# Mutating a minibinder against a DUF2262 domain-containing protein

The target is a DUF2262 domain-containing protein from Bacteroidota.

Target sequence: MKKELANPPSNERDRELWMQHGAGYIIFENIRKYAIDRLPAEIDENLREAHLKTIDNTIYGMMMQMDGIFDPLENENYHLALQTTIVLYEDGEVIEELNTLDGDGMCMGFHGWMENDFGNDEIVNH

Starting binder: MTEKEKYRLIARKRRESFKQFYKALKAGDKKKALEILEQAKKDGLYDSPFPRPDESAQYLLDLYD

The predicted pose of the binder on its target:
């Protein structure tokens, strides 16, 4: 069932945090859920736990990449960057963008998102 | 300095500390990594609007156990 996005907060800083929590929500609801759903239904519990660790370590590494923690891929003249931008649209028009390199740290949100804590402002309507 | 600029500055300092934290872990120096993390906490770099950011950093430390 498709979740419906809640309205963004009116306060600028609250909305910036809400957008970052929203990015965490999207990653967990799409990427993490997809990976878990690929596991066999009748998998041994210990093996399932090992796979979950690998999945979550991969997600953490993605967040480290989004935060610019890894060494850049570069030489004396060229720099190749893989960057992530959270984009908020209103009626099909971009109204706000946040590059995760300029954010509060995707890695800093990881633990809360693992425990289904997406901040004080709802990401999706109930 | 605006409030937004203050948040950006703290976040950048935390990011730089976190880079050194990861570098120490990658080099196998868990003791140094812990020292870096504890100093960052003392410096207020983990006073973040995200819930329990220190537990998120601890997650990476525990992987190198």
């Amino acid at each position: 069932m498709k979740k419906e996005l809640a309205n963004p907060p009116s306060n600028e800083r609250d909305r910036e945090l809400w957008m970052q929590h929203g990015a965490g929500y999207i990653i967990f609801e799409n990427i993490r859920k997809y990976a878990i759903d690929r596991l066999p239904a009748e998998i041994d519990e210990n093996l399932r736990e090992a796979h979950l660790k690998t999945i979550d370590n991969t997600i953490y590494g993605m967040m480290m990449q989004m935060d610019g923690i890894f060494d850049p891929l570069e030489n004396e003249n060229y720099h190749l960057a893989l960057q992530t931008t959270i984009v908020l649209y209103e009626d099909g028009e971009v109204i706000e963008e946040l590059n995760t390199l300029d954010g509060d740290g995707m890695c800093m949100g990881f633990h809360g998102w693992m425990e289904n804590d997406f901040g004080n402002d709802e990401i999706v309507n109930h | 300095m605006t409030e937004k600029e203050k948040y950006r500055l703290i976040a950048r300092k935390r990011r730089e500390s976190f880079k050194q934290f990861y570098k120490a872990l990658k080099a196998g120096d868990k003791k140094k990594a812990l020292e870096i993390l504890e100093q960052a906490k003392k410096d207020g770099l983990y006073d973040s609007p995200f819930p329990r950011p220190d537990e998120s950093a601890q997650y990476l430390l525990d992987l190198y156990d």

All structures and binding outcomes here are computed predictions rather than measurements.

## Variant 1

Phe18→Val in helix 1, with Phe50→Ser in the loop before helix 3, is predicted to be unfavorable for binding. Phe18 lies against the target's Tyr60, Ile69 and Met108, whereas valine reaches only Ile69. Phe50 covers target Gln20, His21, Asp104, Met108, Gly109 and Trp113, while serine merely grazes Met108. Either loss of packing could be responsible, and the starting binder remains the parent sequence.

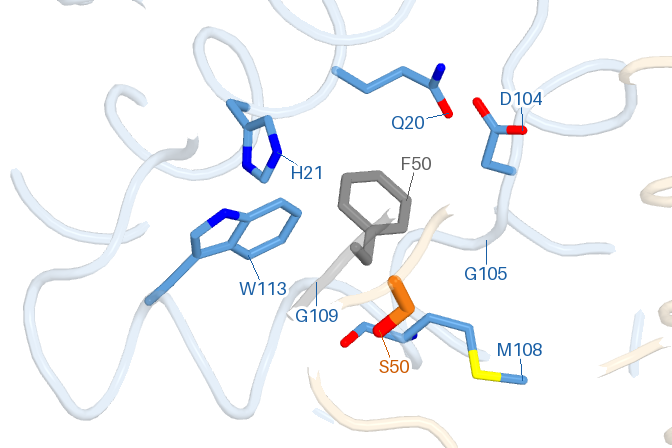
Phe50→Ser beside target His21, Met108 and Trp113, with the old side chain gray, the new one orange and target residues blue. Throughout, dashed lines are the polar contacts of just the one model drawn; some don't hold up in repeat predictions, and the text doesn't count them.

## Variant 2

Tyr22→Arg in helix 1 and Phe50→His render the binder far less potent in the prediction, so neither is kept. In the parent sequence, Tyr22 rests on the target's Met64, Ile69 and Phe70, a hydrophobic patch that probably suits a charge poorly. The variant cannot be placed reliably, however, so there are no new contacts to interpret.

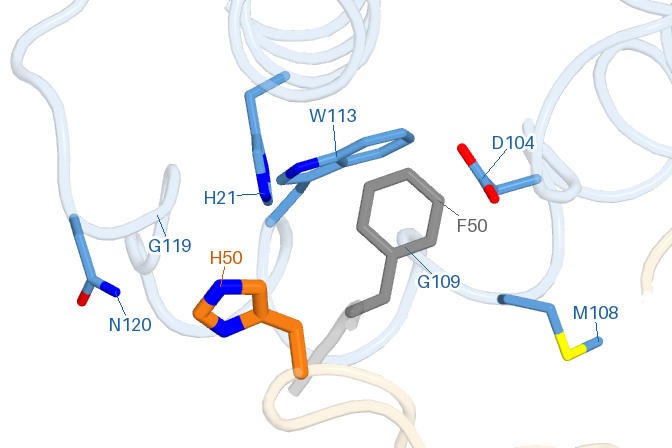
Phe50→His near target His21, Met108 and Trp113, with the variant laid onto the parent's pose.

## Variant 3

The variant combining Phe50→Leu with Glu55→Asn and Leu60→Ser in helix 3 shows reduced predicted binding and is dropped. Leu50 retains only target Asp104 and Met108, Asn55 loses the hydrogen bond to target His111, and Ser60 scarcely reaches target Tyr60 and Met64, which leucine covered. The interface thins at every mutated site, so the cost cannot be assigned to one.

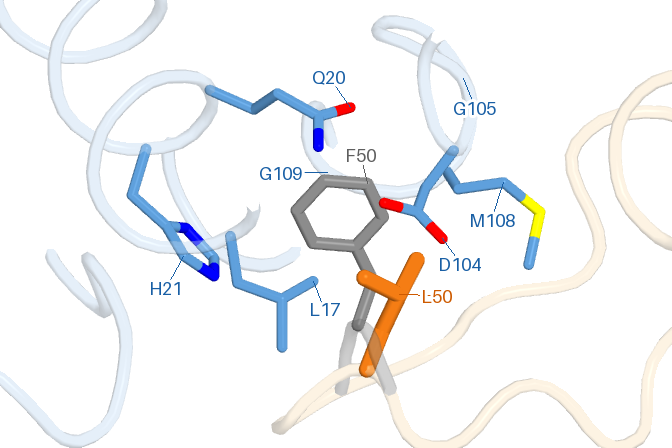
Phe50→Leu among target Gln20, His21, Asp104 and Met108.

## Variant 4

With Tyr22→Gly, Tyr59→Phe and Leu60→Gln, the modelled interaction is weakened. Glycine vacates Tyr22's hydrophobic patch and may also loosen helix 1. In helix 3, Phe59 keeps its ring packing but cannot hydrogen-bond to target Asn57, while Gln60 gains a hydrogen bond to target Tyr60 and loses Met64. The parent sequence stands.

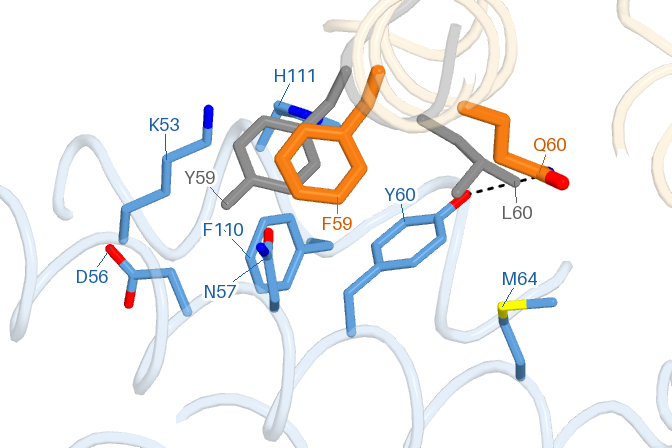
Tyr59→Phe and Leu60→Gln facing target Asn57, Tyr60, Met64 and Phe110.

## Variant 5

For Lys19→Arg in helix 1 with Leu60→Ala, the computed verdict is roughly neutral. Lys19 simply leans on target Ile69; arginine adds hydrogen bonds to the backbone of Gly68, Ile69 and Phe70, plus a salt bridge to Asp71. Meanwhile, Ala60 loses target Met64, and the binder's Phe18 exchanges target Tyr60 and Met108 for Met64. Gains and losses may cancel, and the parent sequence is unchanged.

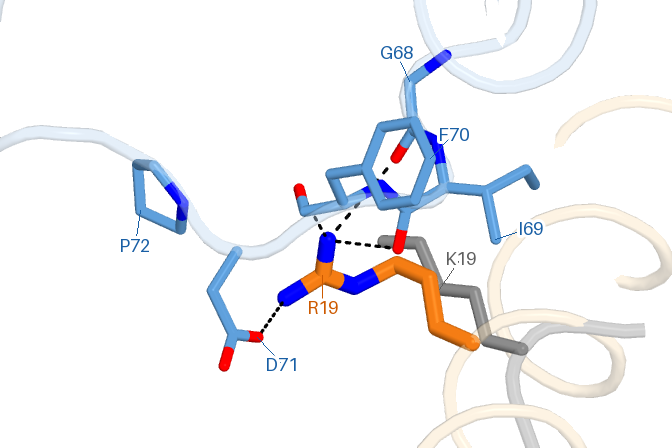
Lys19→Arg alongside the target loop from Gly68 to Pro72.

## Variant 6

Arg14→Glu in helix 1, Tyr22→Arg and Leu60→Lys are predicted to be highly unfavorable together, and are discarded. No dependable pose emerges, so any explanation rests on the parent's contacts. Glutamate replaces an arginine bonded to the backbone of the target's acidic Asp104, and the other mutations put charges at the hydrophobic surface around target Met64. Both kinds of mismatch could contribute.

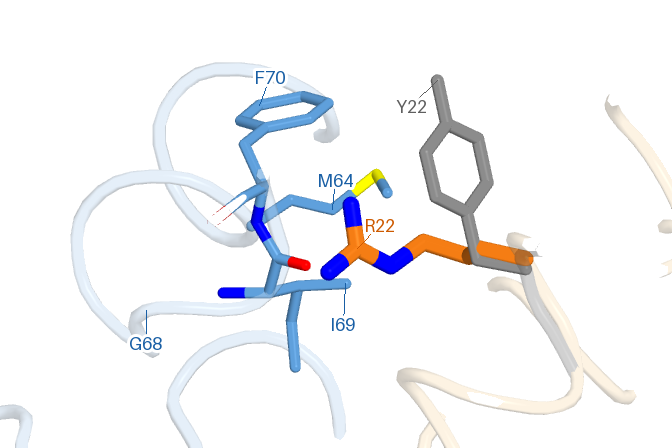
Tyr22→Arg near target Met64, Ile69 and Phe70, with the variant superimposed on the parent's pose.

## Variant 7

Phe50→Ser and Glu55→His leave the binder's expected potency about the same, and the parent sequence stays. His55 sits against target His111 without glutamate's hydrogen bond, while Ser50 gives up the ring's broad packing and only brushes target His21. The contacts do not explain this tolerance. It hints that Phe18→Val was the costly mutation in variant 1, although His55 could be compensating here.

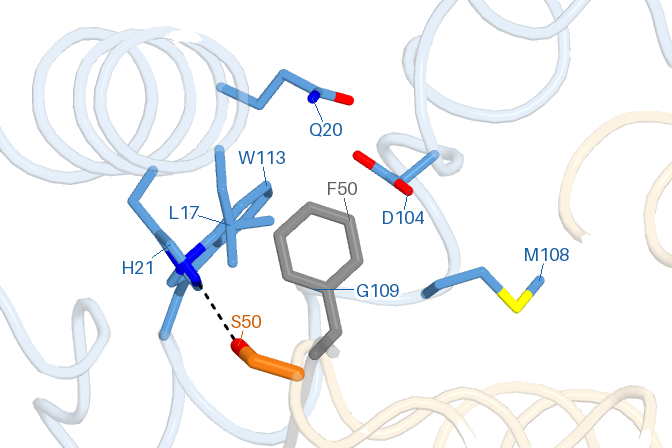
Phe50→Ser near target Gln20, His21 and Trp113.

## Variant 8

The variant with Tyr46→Phe in the loop and Tyr59→Phe shows essentially unchanged predicted binding and is not adopted. Phe46 still meets target Met108. Phe59 loses the hydrogen bond to target Asn57, but stays on Tyr60 and Phe110 and adds His111. Neither hydroxyl appears essential when the rings remain.

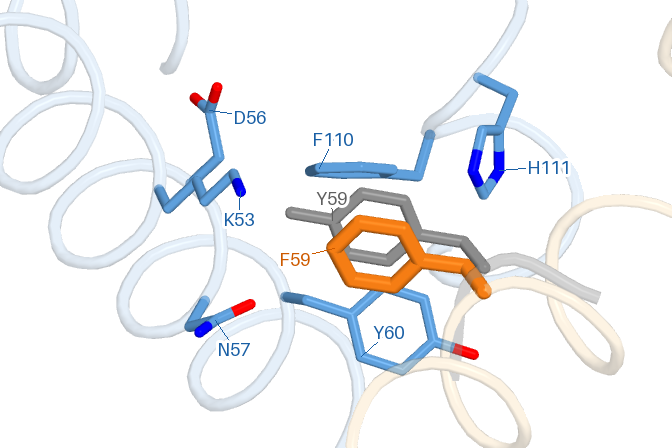
Tyr59→Phe among target Asn57, Tyr60, Phe110 and His111.

## Variant 9

With Tyr7→Arg and Lys26→Arg, both in helix 1, the modelled interaction is strengthened. Tyr7 only lies against target Arg13. Arginine keeps that contact, despite the like charge, and forms salt bridges with Glu12 and Glu16 on the same target helix. Position 26 goes from grazing target Asp71 to no lasting contact, so Arg7 is the likelier contributor, though it is not tested alone. Both mutations enter the parent sequence.

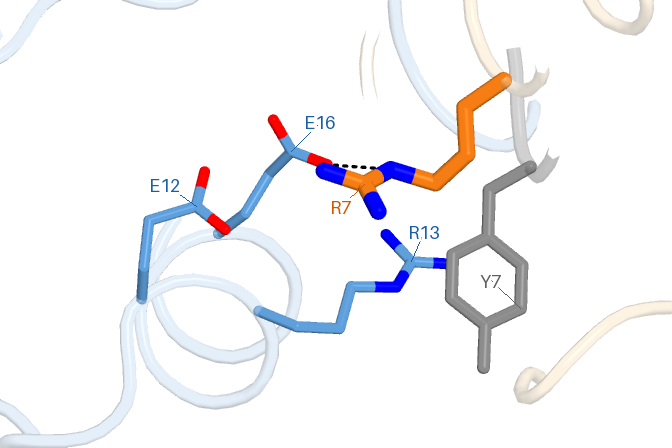
Tyr7→Arg opposite target Glu12, Arg13 and Glu16.

## Variant 10

For Leu37→Phe in helix 2 and Pro51→Gln in the loop, the computed verdict is stabilizing for binding. Pro51 hardly engages the target, whereas glutamine hydrogen-bonds to the backbone of target Asp104 and lies against Met108. The binder's Ser48 also gains hydrogen bonds to target Arg13 and Asp104, suggesting that the loop settles differently. Position 37 has no steady target contact before or after, but could act through the fold. Both mutations are carried forward.

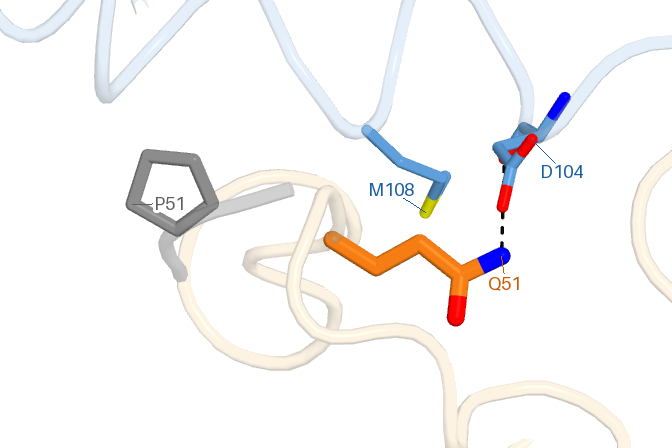
Pro51→Gln beside target Asp104 and Met108, with the old binder laid onto the new pose.

## Variant 11

Phe18→Asn, Arg26→Tyr and Gln51→Leu are predicted to be strongly unfavorable and are not retained. Asn18 keeps target Ile69 but loses Met108, leaving a polar group on a hydrophobic surface. Leu51 still touches target Asp104 and Met108, but its side chain cannot make glutamine's hydrogen bond. These losses seem likelier causes than Tyr26, which gives up only a marginal contact with target Asp71.

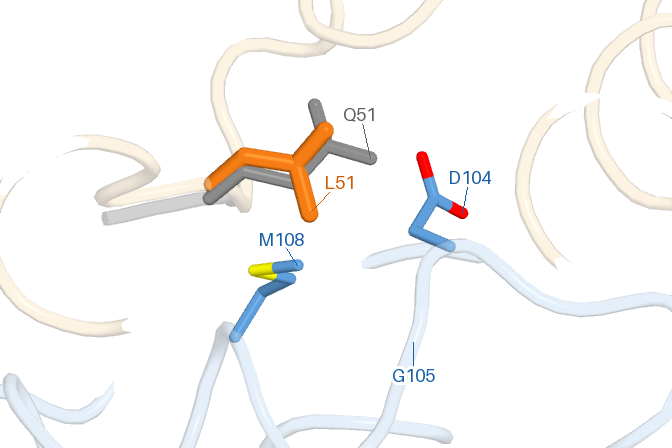
Gln51→Leu beside target Asp104, Gly105 and Met108.

## Variant 12

Arg12→Lys, Lys19→Arg and Phe50→Met render the binder more potent in the prediction. Arg19 keeps target Ile69 and adds Gly68 and a salt bridge to Asp71, echoing variant 5. Flexible Met50 covers the ring's former site, including target His21 and Trp113, except for Leu17, which the binder's Pro49 picks up. Position 12, in helix 1, has no stable target contact either way. The salt bridge plausibly helps, but no mutation is isolated, and all three join the parent sequence.

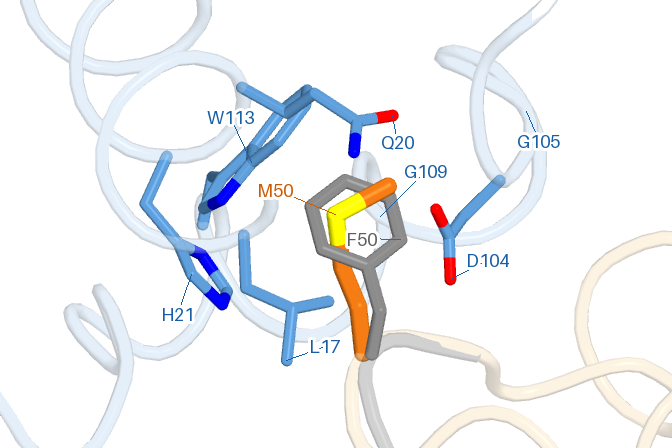
Phe50→Met among target Leu17, Gln20, His21, Asp104 and Trp113.

## Variant 13

The Met50→Tyr, Arg52→Leu and Glu55→Leu variant shows reduced predicted binding and is set aside. Tyr50 actually touches more of the target than methionine and hydrogen-bonds to its Gly105 backbone, while Leu55 stays on target His111. In the loop, however, Leu52 forfeits arginine's salt bridges to target Glu115 and Asp117, which may outweigh the added packing.

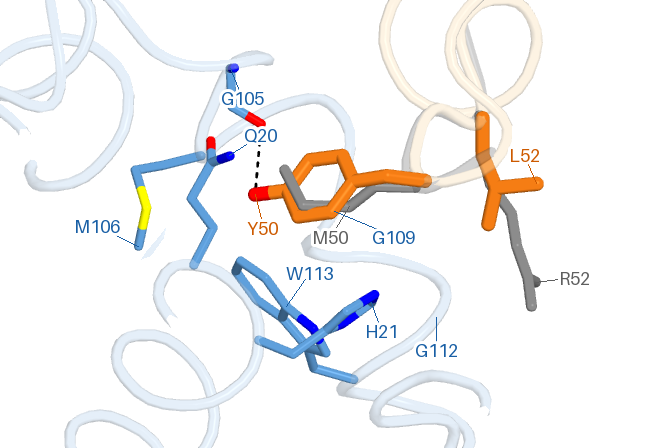
Met50→Tyr and Arg52→Leu near target His21, Gly105, Gly112 and Trp113.

## Variant 14

With Phe18→Trp and Ser56→Ile, the modelled interaction is greatly weakened, so the parent sequence stands. Trp18 keeps target Ile69 and Met108. Ser56, in helix 3, hydrogen-bonds with target Tyr60, His111 and the Cys107 backbone, and isoleucine loses that whole network. The backbone bond from binder Arg52 to target Met108 also disappears, as though added bulk at either mutated site holds the surfaces apart.

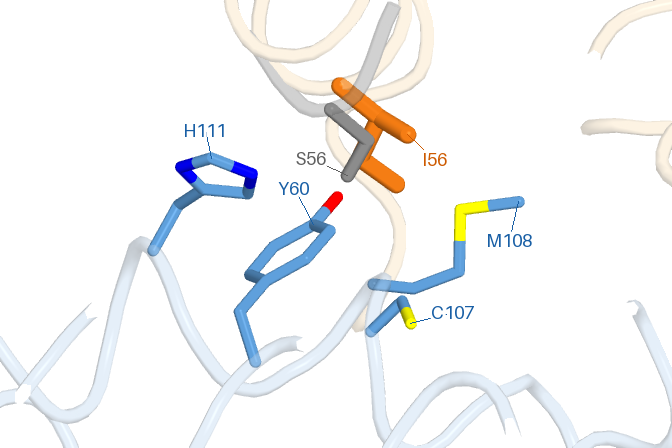
Ser56→Ile among target Tyr60, Cys107, Met108 and His111.

## Variant 15

For Ser48→Pro, Arg52→Leu and Ser56→Tyr, the computed verdict is severely destabilizing for binding, and none is kept. Pro48 loses serine's hydrogen bonds to target Arg13 and Asp104, and Leu52 loses arginine's salt bridges and backbone bond. Tyr56 merely leans on target His111. This fits a need for a small polar residue at 56, although the loop mutations could also explain the result.

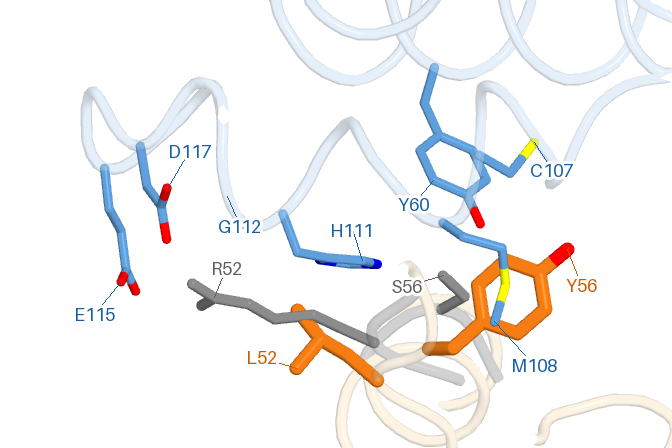
Ser56→Tyr and Arg52→Leu near target Cys107, His111, Glu115 and Asp117.

## Variant 16

Tyr22→Val, Ser48→Ala and Pro49→Ile have a strongly unfavorable predicted effect. Valine keeps target Met64 and Ile69 but falls short of Phe70. Ala48 touches target Asp104 without serine's hydrogen bonds, and Ile49 only skims the surface around target Leu17, where proline rested. Both helix 1 and the loop probably lose grip, and the parent sequence is retained.

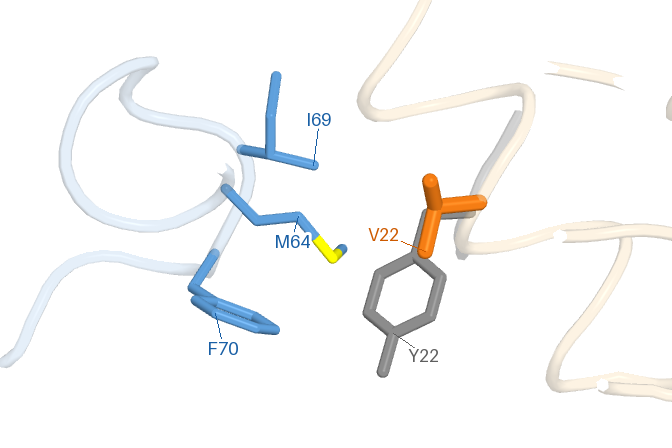
Tyr22→Val facing target Met64, Ile69 and Phe70.

## Variant 17

Arg15→His in helix 1 and Pro49→Leu are expected to render the binder far less potent, and are not carried forward. Arg15 contacts target Gly68 and Leu101, hydrogen-bonding to the latter's backbone. Histidine instead meets target Leu17 and Asp104, while Leu49 loses proline's contact with Leu17. Such different partners suggest that the binder has shifted on the target.

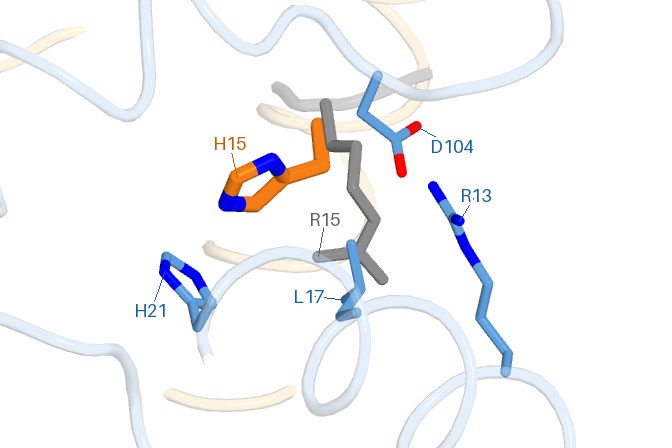
Arg15→His near target Leu17 and Asp104, with the old binder laid onto the new pose.

## What this target wants from a binder

The best design is variant 12, which carries Tyr7→Arg, Arg12→Lys, Lys19→Arg, Lys26→Arg, Leu37→Phe, Phe50→Met and Pro51→Gln. Its interface is confidently modelled, and its predicted binding is far better than the starting binder's.

Final binder: MTEKEKRRLIAKKRRESFRQFYKALRAGDKKKALEIFEQAKKDGLYDSPMQRPDESAQYLLDLYD

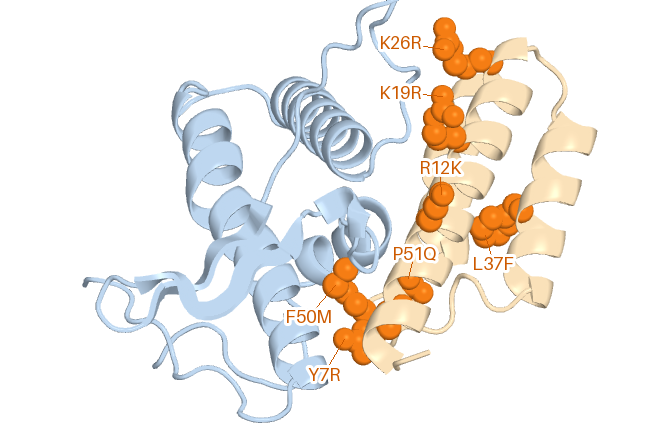
The final complex, with the target pale blue, the binder pale orange and side chains that differ from the start as orange spheres.

Along helix 1, the predictions favor aromatic residues at binder positions 18 and 22, covering the target's Met64, Ile69, Phe70 and Met108. Around these they favor arginines: at 7 and 19 for target Glu12, Glu16 and Asp71, and at 14 and 15 for the target's loop backbone.

In the binder's loop and helix 3, they favor hydrogen bonding from Ser48, Gln51 and a small Ser56, with Pro49 on target Leu17 and Arg52 reaching target Glu115 and Asp117. Methionine suits position 50, though contact there tracks outcome poorly. Positions 46 and 59 accept tyrosine or phenylalanine, and 60 fares best when nonpolar.

Because the mutations always come in groups, individual preferences remain inferences. With that caution, the predictions argue against shrinking the side chains at 18 and 22, placing charges on the hydrophobic patch, stripping the loop's polar contacts or adding bulk at 56.